Substitutions in an antibody Fv modelled against ArlR

The target was the DNA-binding response regulator ArlR from Bacillales: GSKDIIDVNGITIDKNAFKVTVNGAEIELTKTEYDLLYLLAENKNHVMQREQILNHVWGYNSEVETNVVDVYIRYLRNKLKPYDRDKMIETVRGVGYVIR

The starting Fv, numbered sequentially along each chain, was: VH: QVQLVQSGAEVRKPGASVTVSCKTSGYTLTDNFLVWVRQAPGQGLEWMGVINIDEDEAYFAQKFKGRVTLTRDTSTSTVFMELSSLRSDDTAIYYCARLYKIDTDDENVYVMGFWGQGTLVTVSS VL: DIVMTQSPLSLPVTPGEAASISCRSSQSHLEDLLPDYLDWYLQKPGQSPQLLIYLLSNRFTGVPHRFSGSGSGTEFTLKISRVEAEDVGVYYCMQDLDGLTFGQGTKVEIK

All structures, and the effect of every sequence change, were predicted by computation rather than measured.

1. Here, heavy-chain threonine 104 to isoleucine, in CDR-H3, kept predicted binding steady, and the starting design remained the incumbent. Both residues hydrogen-bonded to target Lys87 through their backbone, an interaction that does not require the threonine hydroxyl.

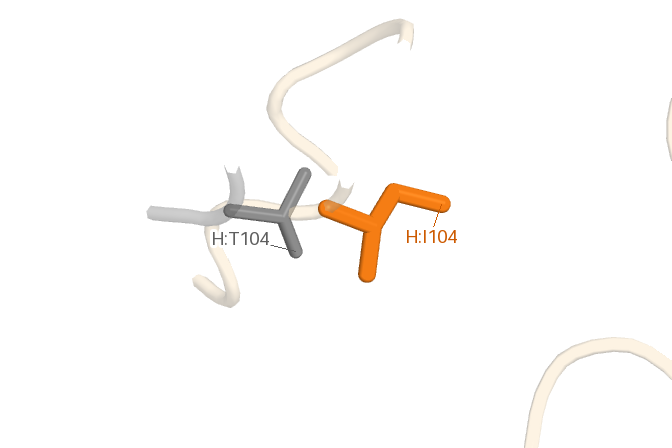
Heavy-chain threonine 104 to isoleucine, with the old side chain gray and the new one orange; target residues, blue in the close-ups, are too distant to appear here. These views use one predicted model apiece and draw its polar contacts as dashes; only those that persist from model to model count as bonds in the text.

2. The effect of light-chain leucine 30 to proline on predicted binding was neutral, and the substitution was not kept. The CDR-L1 leucine had packed against target Asn67, whereas proline only grazed it. Close packing there appeared dispensable, at least with proline in its place.

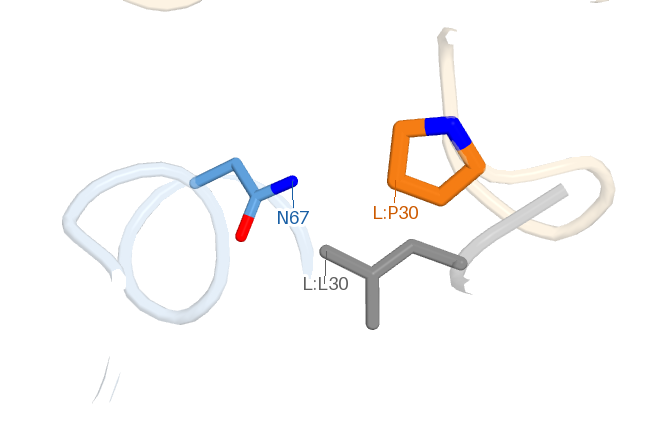
Light-chain leucine 30 to proline, beside target Asn67.

3. Relative to the incumbent, heavy-chain leucine 99 to isoleucine with aspartate 106 to glutamate made the modelled interaction neither stronger nor weaker. At position 99 of CDR-H3, either isomer only brushed target Val92 and Arg93. Glu106 gave up the aspartate's salt bridge to target Lys81 and made slight contact with Lys87, suggesting that the bridge contributed little. Neither change was retained.

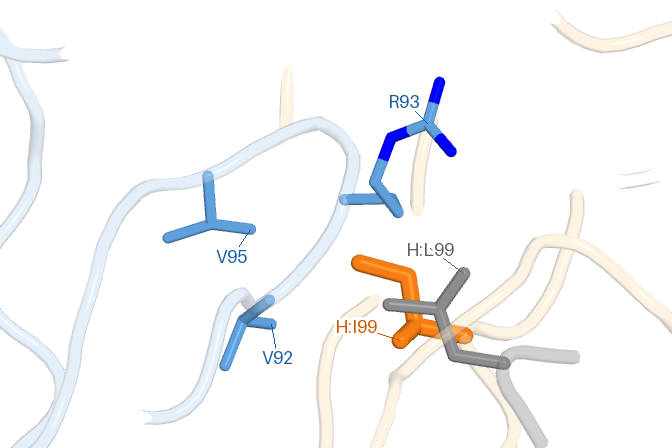
Heavy-chain leucine 99 to isoleucine, with target Val92, Arg93 and Val95.

4. In the variant combining heavy-chain glutamate 107 to glutamine and light-chain tyrosine 37 to leucine, the predicted interaction was strengthened, and this became the incumbent. Heavy-chain Glu107 had packed and formed a salt bridge with target Arg77; the neutral glutamine hydrogen-bonded to Thr91 instead. Light-chain Tyr37 had lain against target Asp70, Thr91 and Tyr97, hydrogen-bonding to the last, while leucine merely skimmed Arg93. Target Arg93 also gained packing from heavy-chain Val109 and a hydrogen bond from the backbone of light-chain Asp36. Removing the ring may have let the loops settle around this arginine, but neither substitution could be credited alone.

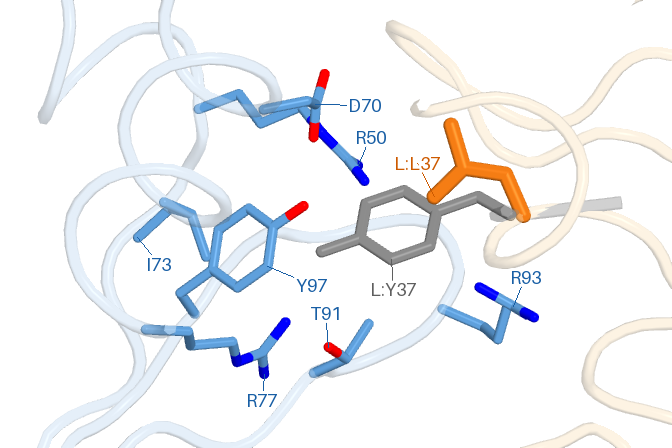
Light-chain tyrosine 37 to leucine, among target residues including Asp70, Thr91, Arg93 and Tyr97.

5. Incorporating heavy-chain glutamate 55 to glutamine and light-chain leucine 33 to tyrosine did not alter predicted affinity, so both were set aside. In CDR-H2, packing on target His46 gave way to a hydrogen bond with the Asn45 backbone. In CDR-L1, leucine had fitted against the helical target residues Asp70, Val71 and Arg74, but tyrosine scarcely reached Arg74. New contacts, including a salt bridge from heavy-chain Asp106 to target Lys81, may have offset that loss.

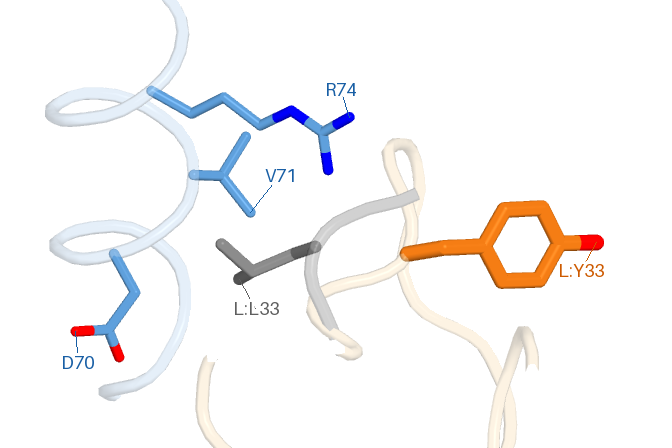
Light-chain leucine 33 to tyrosine, with target Asp70, Val71 and Arg74.

6. Here, light-chain leucine 38 to tyrosine with leucine 55 to aspartate lowered predicted binding, and the pair was discarded. Both leucines had lain at the fringe of target Arg93. Tyr38 in CDR-L1 found no stable contact, while Asp55 in CDR-L2 formed a salt bridge with the arginine. However, the hydrogen bonds from the light-chain Asp36 backbone to target Arg93 and from heavy-chain Gln107 to target Thr91 disappeared. The new charge pair apparently did not repay the disturbance around it.

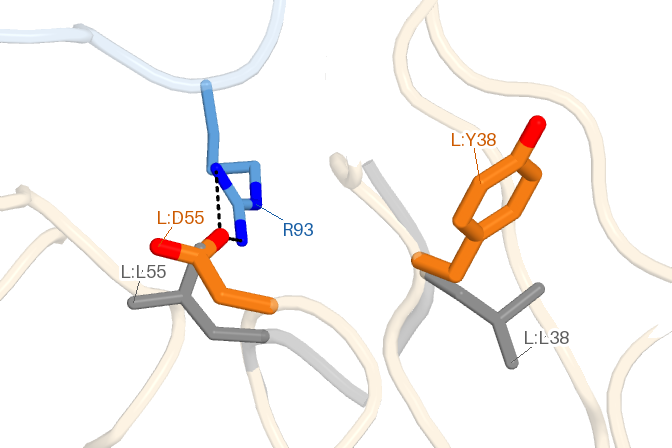
Light-chain leucine 55 to aspartate and leucine 38 to tyrosine, with target Arg93.

7. The effect of heavy-chain glutamate 55 to lysine and glutamate 57 to lysine on modelled binding was neutral, leaving the incumbent in place. Packing on target His46 from position 55 faded to slight contact with Asn45 and His46, and position 57 lost its marginal contact with His46. Tolerance of both charge reversals suggested that this edge of CDR-H2 depended little on electrostatics.

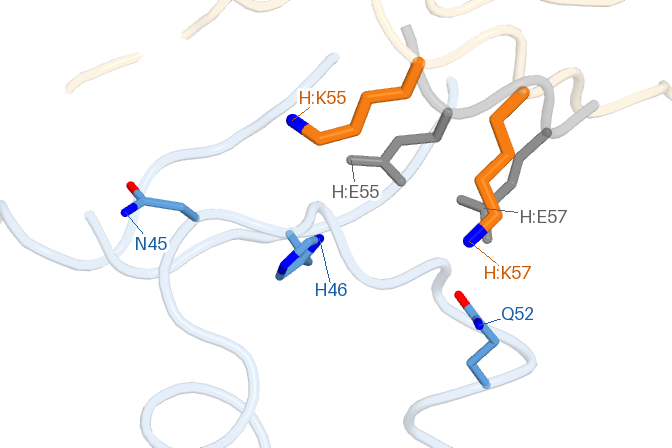
Heavy-chain glutamate 55 to lysine and glutamate 57 to lysine, near target Asn45, His46 and Gln52.

8. Relative to the incumbent, heavy-chain lysine 101 to tyrosine with valine 109 to glutamine made the predicted interaction much weaker, and both were rejected. Lys101 had formed a salt bridge with target Glu90, although it also lay near the like-charged Arg100; tyrosine packed and hydrogen-bonded with Glu90. Gln109 kept the valine's packing on target Thr91 but replaced that on Arg93 with a hydrogen bond. Heavy-chain Gln107 and Asn108 also lost their hydrogen bonds to target Thr91 and Glu90, respectively. Either the lost charge pair or the added polarity at 109 could have been responsible.

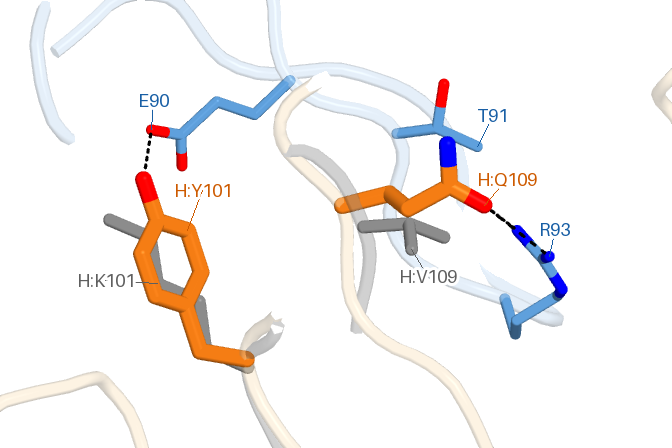
Heavy-chain valine 109 to glutamine and lysine 101 to tyrosine, with target Glu90, Thr91 and Arg93.

9. In the variant carrying heavy-chain valine 109 to serine and tyrosine 110 to tryptophan, the modelled interaction was weakened, and the incumbent stood. The small, polar serine made only glancing contact with target Thr91 and Arg93. Tryptophan preserved the tyrosine's backbone hydrogen bonds with those residues and its packing on target Val92, but hydrogen-bonded to Glu90 rather than Arg100. With position 110 largely holding its contacts, lost packing at 109 was a plausible, though unisolated, cause.

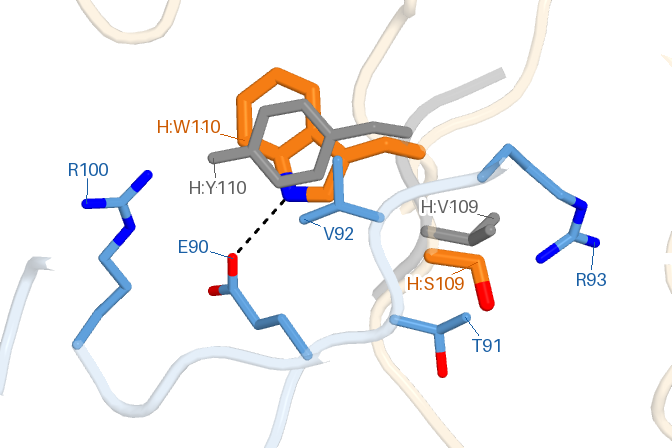
Heavy-chain tyrosine 110 to tryptophan and valine 109 to serine, with target Glu90 to Arg93 and Arg100.

10. Incorporating heavy-chain aspartate 54 to glutamate and light-chain aspartate 98 to asparagine left predicted affinity unchanged, and neither was adopted. Heavy-chain position 54 had no lasting contact with the target in either form. In CDR-L3, Asn98 lost the aspartate's packing on target Thr66 but kept the hydrogen bond, which evidently needed no negative charge.

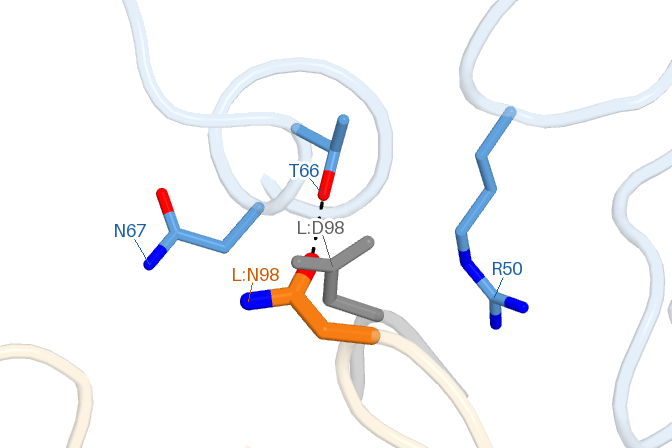
Light-chain aspartate 98 to asparagine, with target Arg50, Thr66 and Asn67.

11. Here, light-chain aspartate 98 to glutamate kept computed binding steady and was not carried forward. The longer side chain lost both the hydrogen bond and the packing with target Thr66, and brought its charge near Glu65. The Thr66 contact thus seemed expendable, although gains elsewhere, such as a hydrogen bond from heavy-chain Gln107 to target Arg77, may have masked a cost.

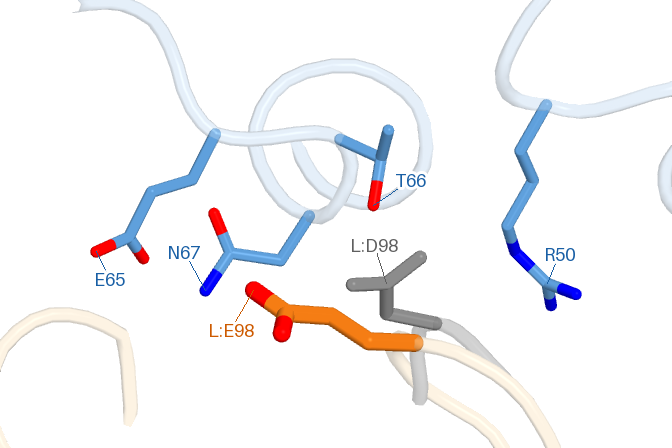
Light-chain aspartate 98 to glutamate, with target Arg50, Glu65, Thr66 and Asn67.

12. The effect of heavy-chain valine 50 to phenylalanine with light-chain leucine 97 to histidine on predicted binding was negative, and both were dropped. The CDR-H2 phenylalanine kept the valine's packing on target Val95 and extended it to Gln49. The CDR-L3 histidine retained the leucine's contact with target Asn67 but not with Asp70. Light-chain Leu30 and Leu33 also came away from target Asn67 and Asp70, respectively, so the bulkier rings may have shifted the light chain along this helix.

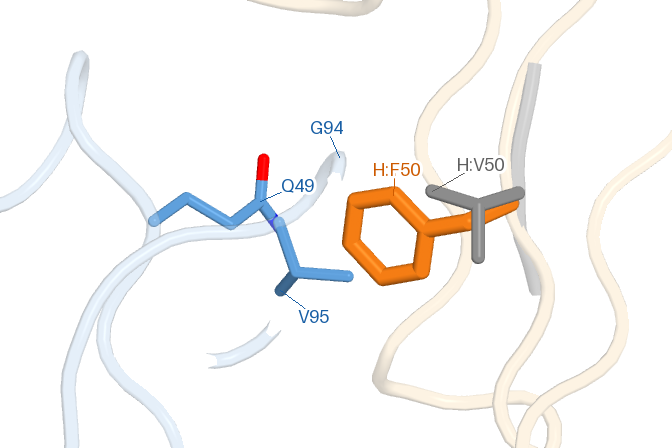
Heavy-chain valine 50 to phenylalanine, with target Gln49, Gly94 and Val95.

13. Relative to the incumbent, heavy-chain glutamine 107 to glutamate with light-chain histidine 29 to phenylalanine made the modelled interaction weaker, so the pair was not kept. Heavy-chain Glu107 recovered its salt bridge to target Arg77 at the expense of the hydrogen bond to Thr91. Light-chain Phe29 lost the histidine's faint contact with target Asn67, and heavy-chain Phe33 and Val50 ceased to pack on target Val95. The result agreed with round 4 in pointing to glutamine at 107, though again a second substitution was present.

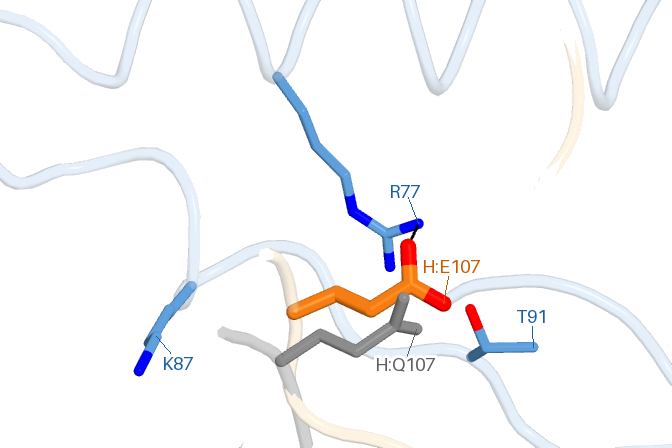
Heavy-chain glutamine 107 to glutamate, with target Arg77, Lys87 and Thr91.

14. In the variant with heavy-chain valine 109 to serine alone, the predicted interaction was weakened, and valine was retained. Serine hydrogen-bonded to target Arg93 but no longer packed against it or Thr91. This change was therefore sufficient for a loss like that in round 9. The site probably favored nonpolar contact with the threonine and the arginine's aliphatic stem over a hydrogen bond.

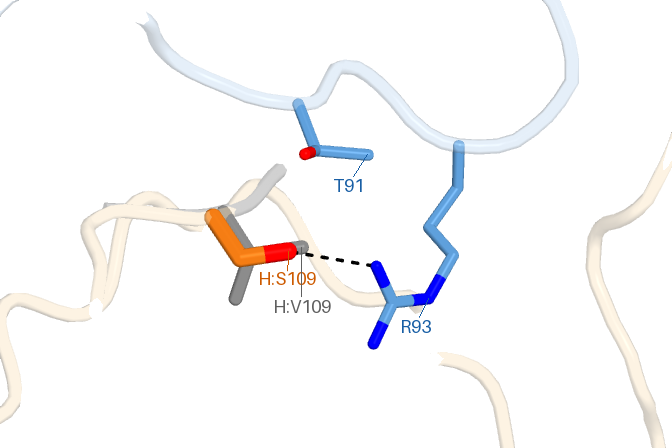
Heavy-chain valine 109 to serine, with target Thr91 and Arg93.

15. Incorporating heavy-chain valine 109 to isoleucine boosted predicted affinity and produced a new incumbent. Isoleucine packed on the same target residues, Thr91 and Arg93, while heavy-chain Gln107 gained packing on target Arg77 and heavy-chain Lys101 no longer lay near target Arg100. Isoleucine shares valine's branching and adds a carbon, so it probably filled the site more fully, consistent with the poorer showing of the serine and glutamine variants.

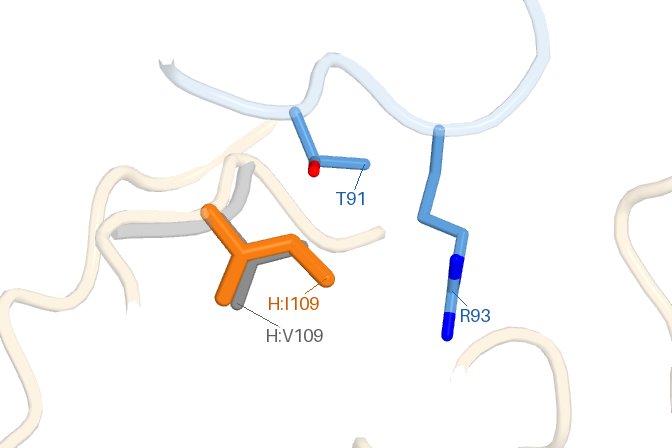
Heavy-chain valine 109 to isoleucine, with target Thr91 and Arg93.

16. Here, heavy-chain asparagine 108 to serine with light-chain aspartate 98 to arginine lowered modelled binding, and neither was retained. Heavy-chain Ser108 kept the backbone pairing with target Thr91 and the packing on Glu90, but lost the asparagine's hydrogen bond to Glu90. Light-chain Arg98 exchanged the hydrogen bond to target Thr66 for packing on Glu65 and Asn67 and a salt bridge to Glu65. The smaller side chain at 108 or the bulky cation at 98 might have caused the decline.

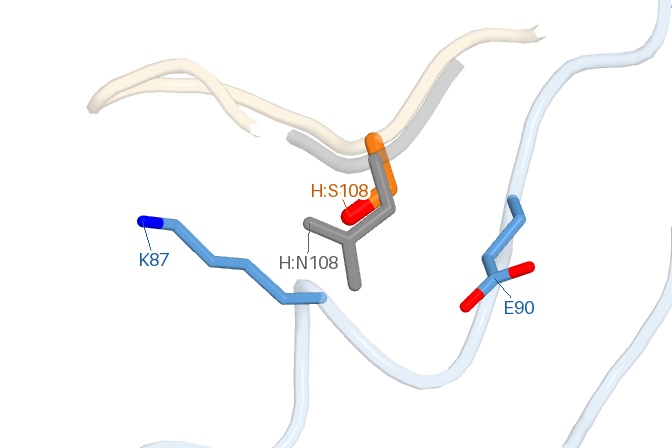
Heavy-chain asparagine 108 to serine, with target Lys87 and Glu90.

17. The effect of heavy-chain leucine 99 to isoleucine with light-chain leucine 30 to alanine on predicted binding was strongly negative, and the incumbent was unchanged. Heavy-chain Ile99 packed on target Arg93, which leucine had only brushed, while light-chain Ala30 lost the contact with target Asn67. Since Ile99 had been tolerated in round 3 and Pro30 in round 2, albeit in an earlier background, these contacts did not explain so large a fall.

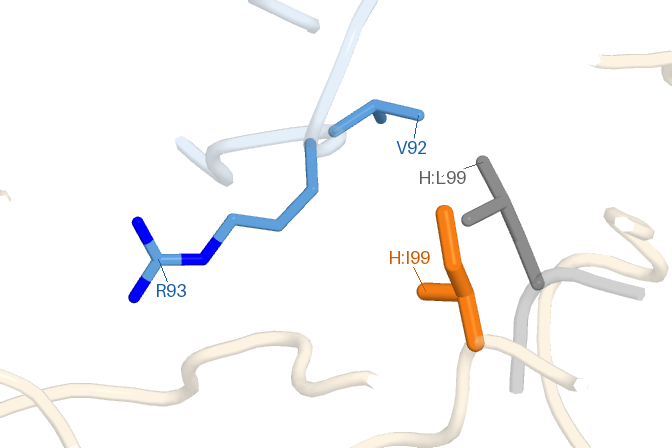
Heavy-chain leucine 99 to isoleucine, with target Val92 and Arg93.

18. Relative to the incumbent, heavy-chain asparagine 108 to isoleucine with light-chain leucine 33 to isoleucine made the predicted interaction stronger, and both were kept. Heavy-chain Ile108 lost the hydrogen bond to target Glu90, as serine had, but still packed on it and paired with the Thr91 backbone. Its branched side chain may have favored this strand-like arrangement. Light-chain Ile33 preserved the leucine's packing on target Asp70, Val71 and Arg74. In the heavy chain, Tyr110 gained packing and a hydrogen bond with target Glu90 as Lys101 lost its salt bridge there, and Asp103 formed a salt bridge with target Lys87. The two substitutions' contributions could not be separated.

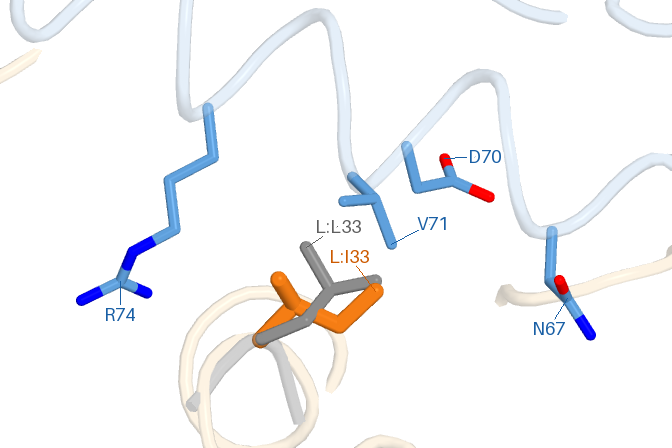
Light-chain leucine 33 to isoleucine, with target Asn67, Asp70, Val71 and Arg74.

The last incumbent was the best design overall, with a confidently modelled interface and predicted binding far stronger than at the start. It carried heavy-chain Gln107, Ile108 and Ile109 and light-chain Ile33 and Leu37: VH: QVQLVQSGAEVRKPGASVTVSCKTSGYTLTDNFLVWVRQAPGQGLEWMGVINIDEDEAYFAQKFKGRVTLTRDTSTSTVFMELSSLRSDDTAIYYCARLYKIDTDDQIIYVMGFWGQGTLVTVSS VL: DIVMTQSPLSLPVTPGEAASISCRSSQSHLEDILPDLLDWYLQKPGQSPQLLIYLLSNRFTGVPHRFSGSGSGTEFTLKISRVEAEDVGVYYCMQDLDGLTFGQGTKVEIK

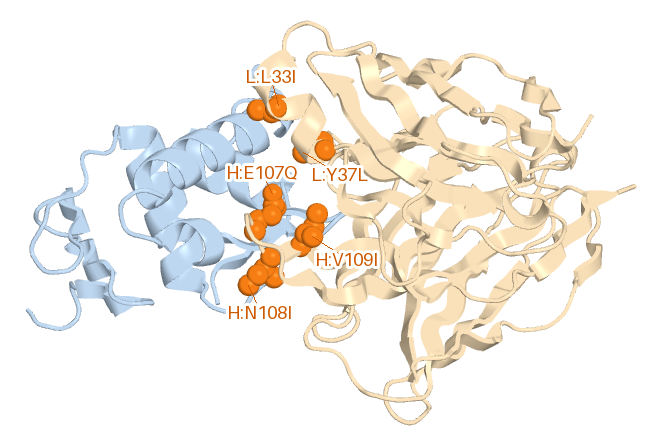
The final complex, with the target pale blue, the binder pale orange and the side chains that differ from the start as orange spheres.

The predictions favored a binder whose CDR-H3 paired with the ArlR backbone at Thr91 and Arg93 and covered that segment with nonpolar side chains. The clearest preference was at heavy-chain position 109, where isoleucine surpassed valine and serine fell short. Heavy-chain Gln107 and Ile108 and the aliphatic light-chain Ile33 and Leu37 were also favored, although only in pairs. Heavy-chain Tyr110 supplied an aromatic ring against target Val92 and hydrogen bonds to Glu90 and Arg100.

Around this core, the best model placed hydrophobic heavy-chain Phe33 and Val50 on target Val95, and light-chain Leu30, Ile33 and Leu97 along the helix from Asn67 to Arg74. Light-chain Asp36, Asp39 and Asp96 met target Arg74, Arg93 and Arg50, respectively, and heavy-chain Asp31 met target Arg100, though none of these aspartates was varied. The predictions argued against polar side chains at heavy-chain 109 and, less directly, against aromatic residues at heavy-chain 50 or 101 and alanine at light-chain 30. They also gave little reason to pursue salt bridges at the expense of existing contacts, since variants that added them to target Arg93, Arg77 or Glu65 were all predicted to bind more weakly.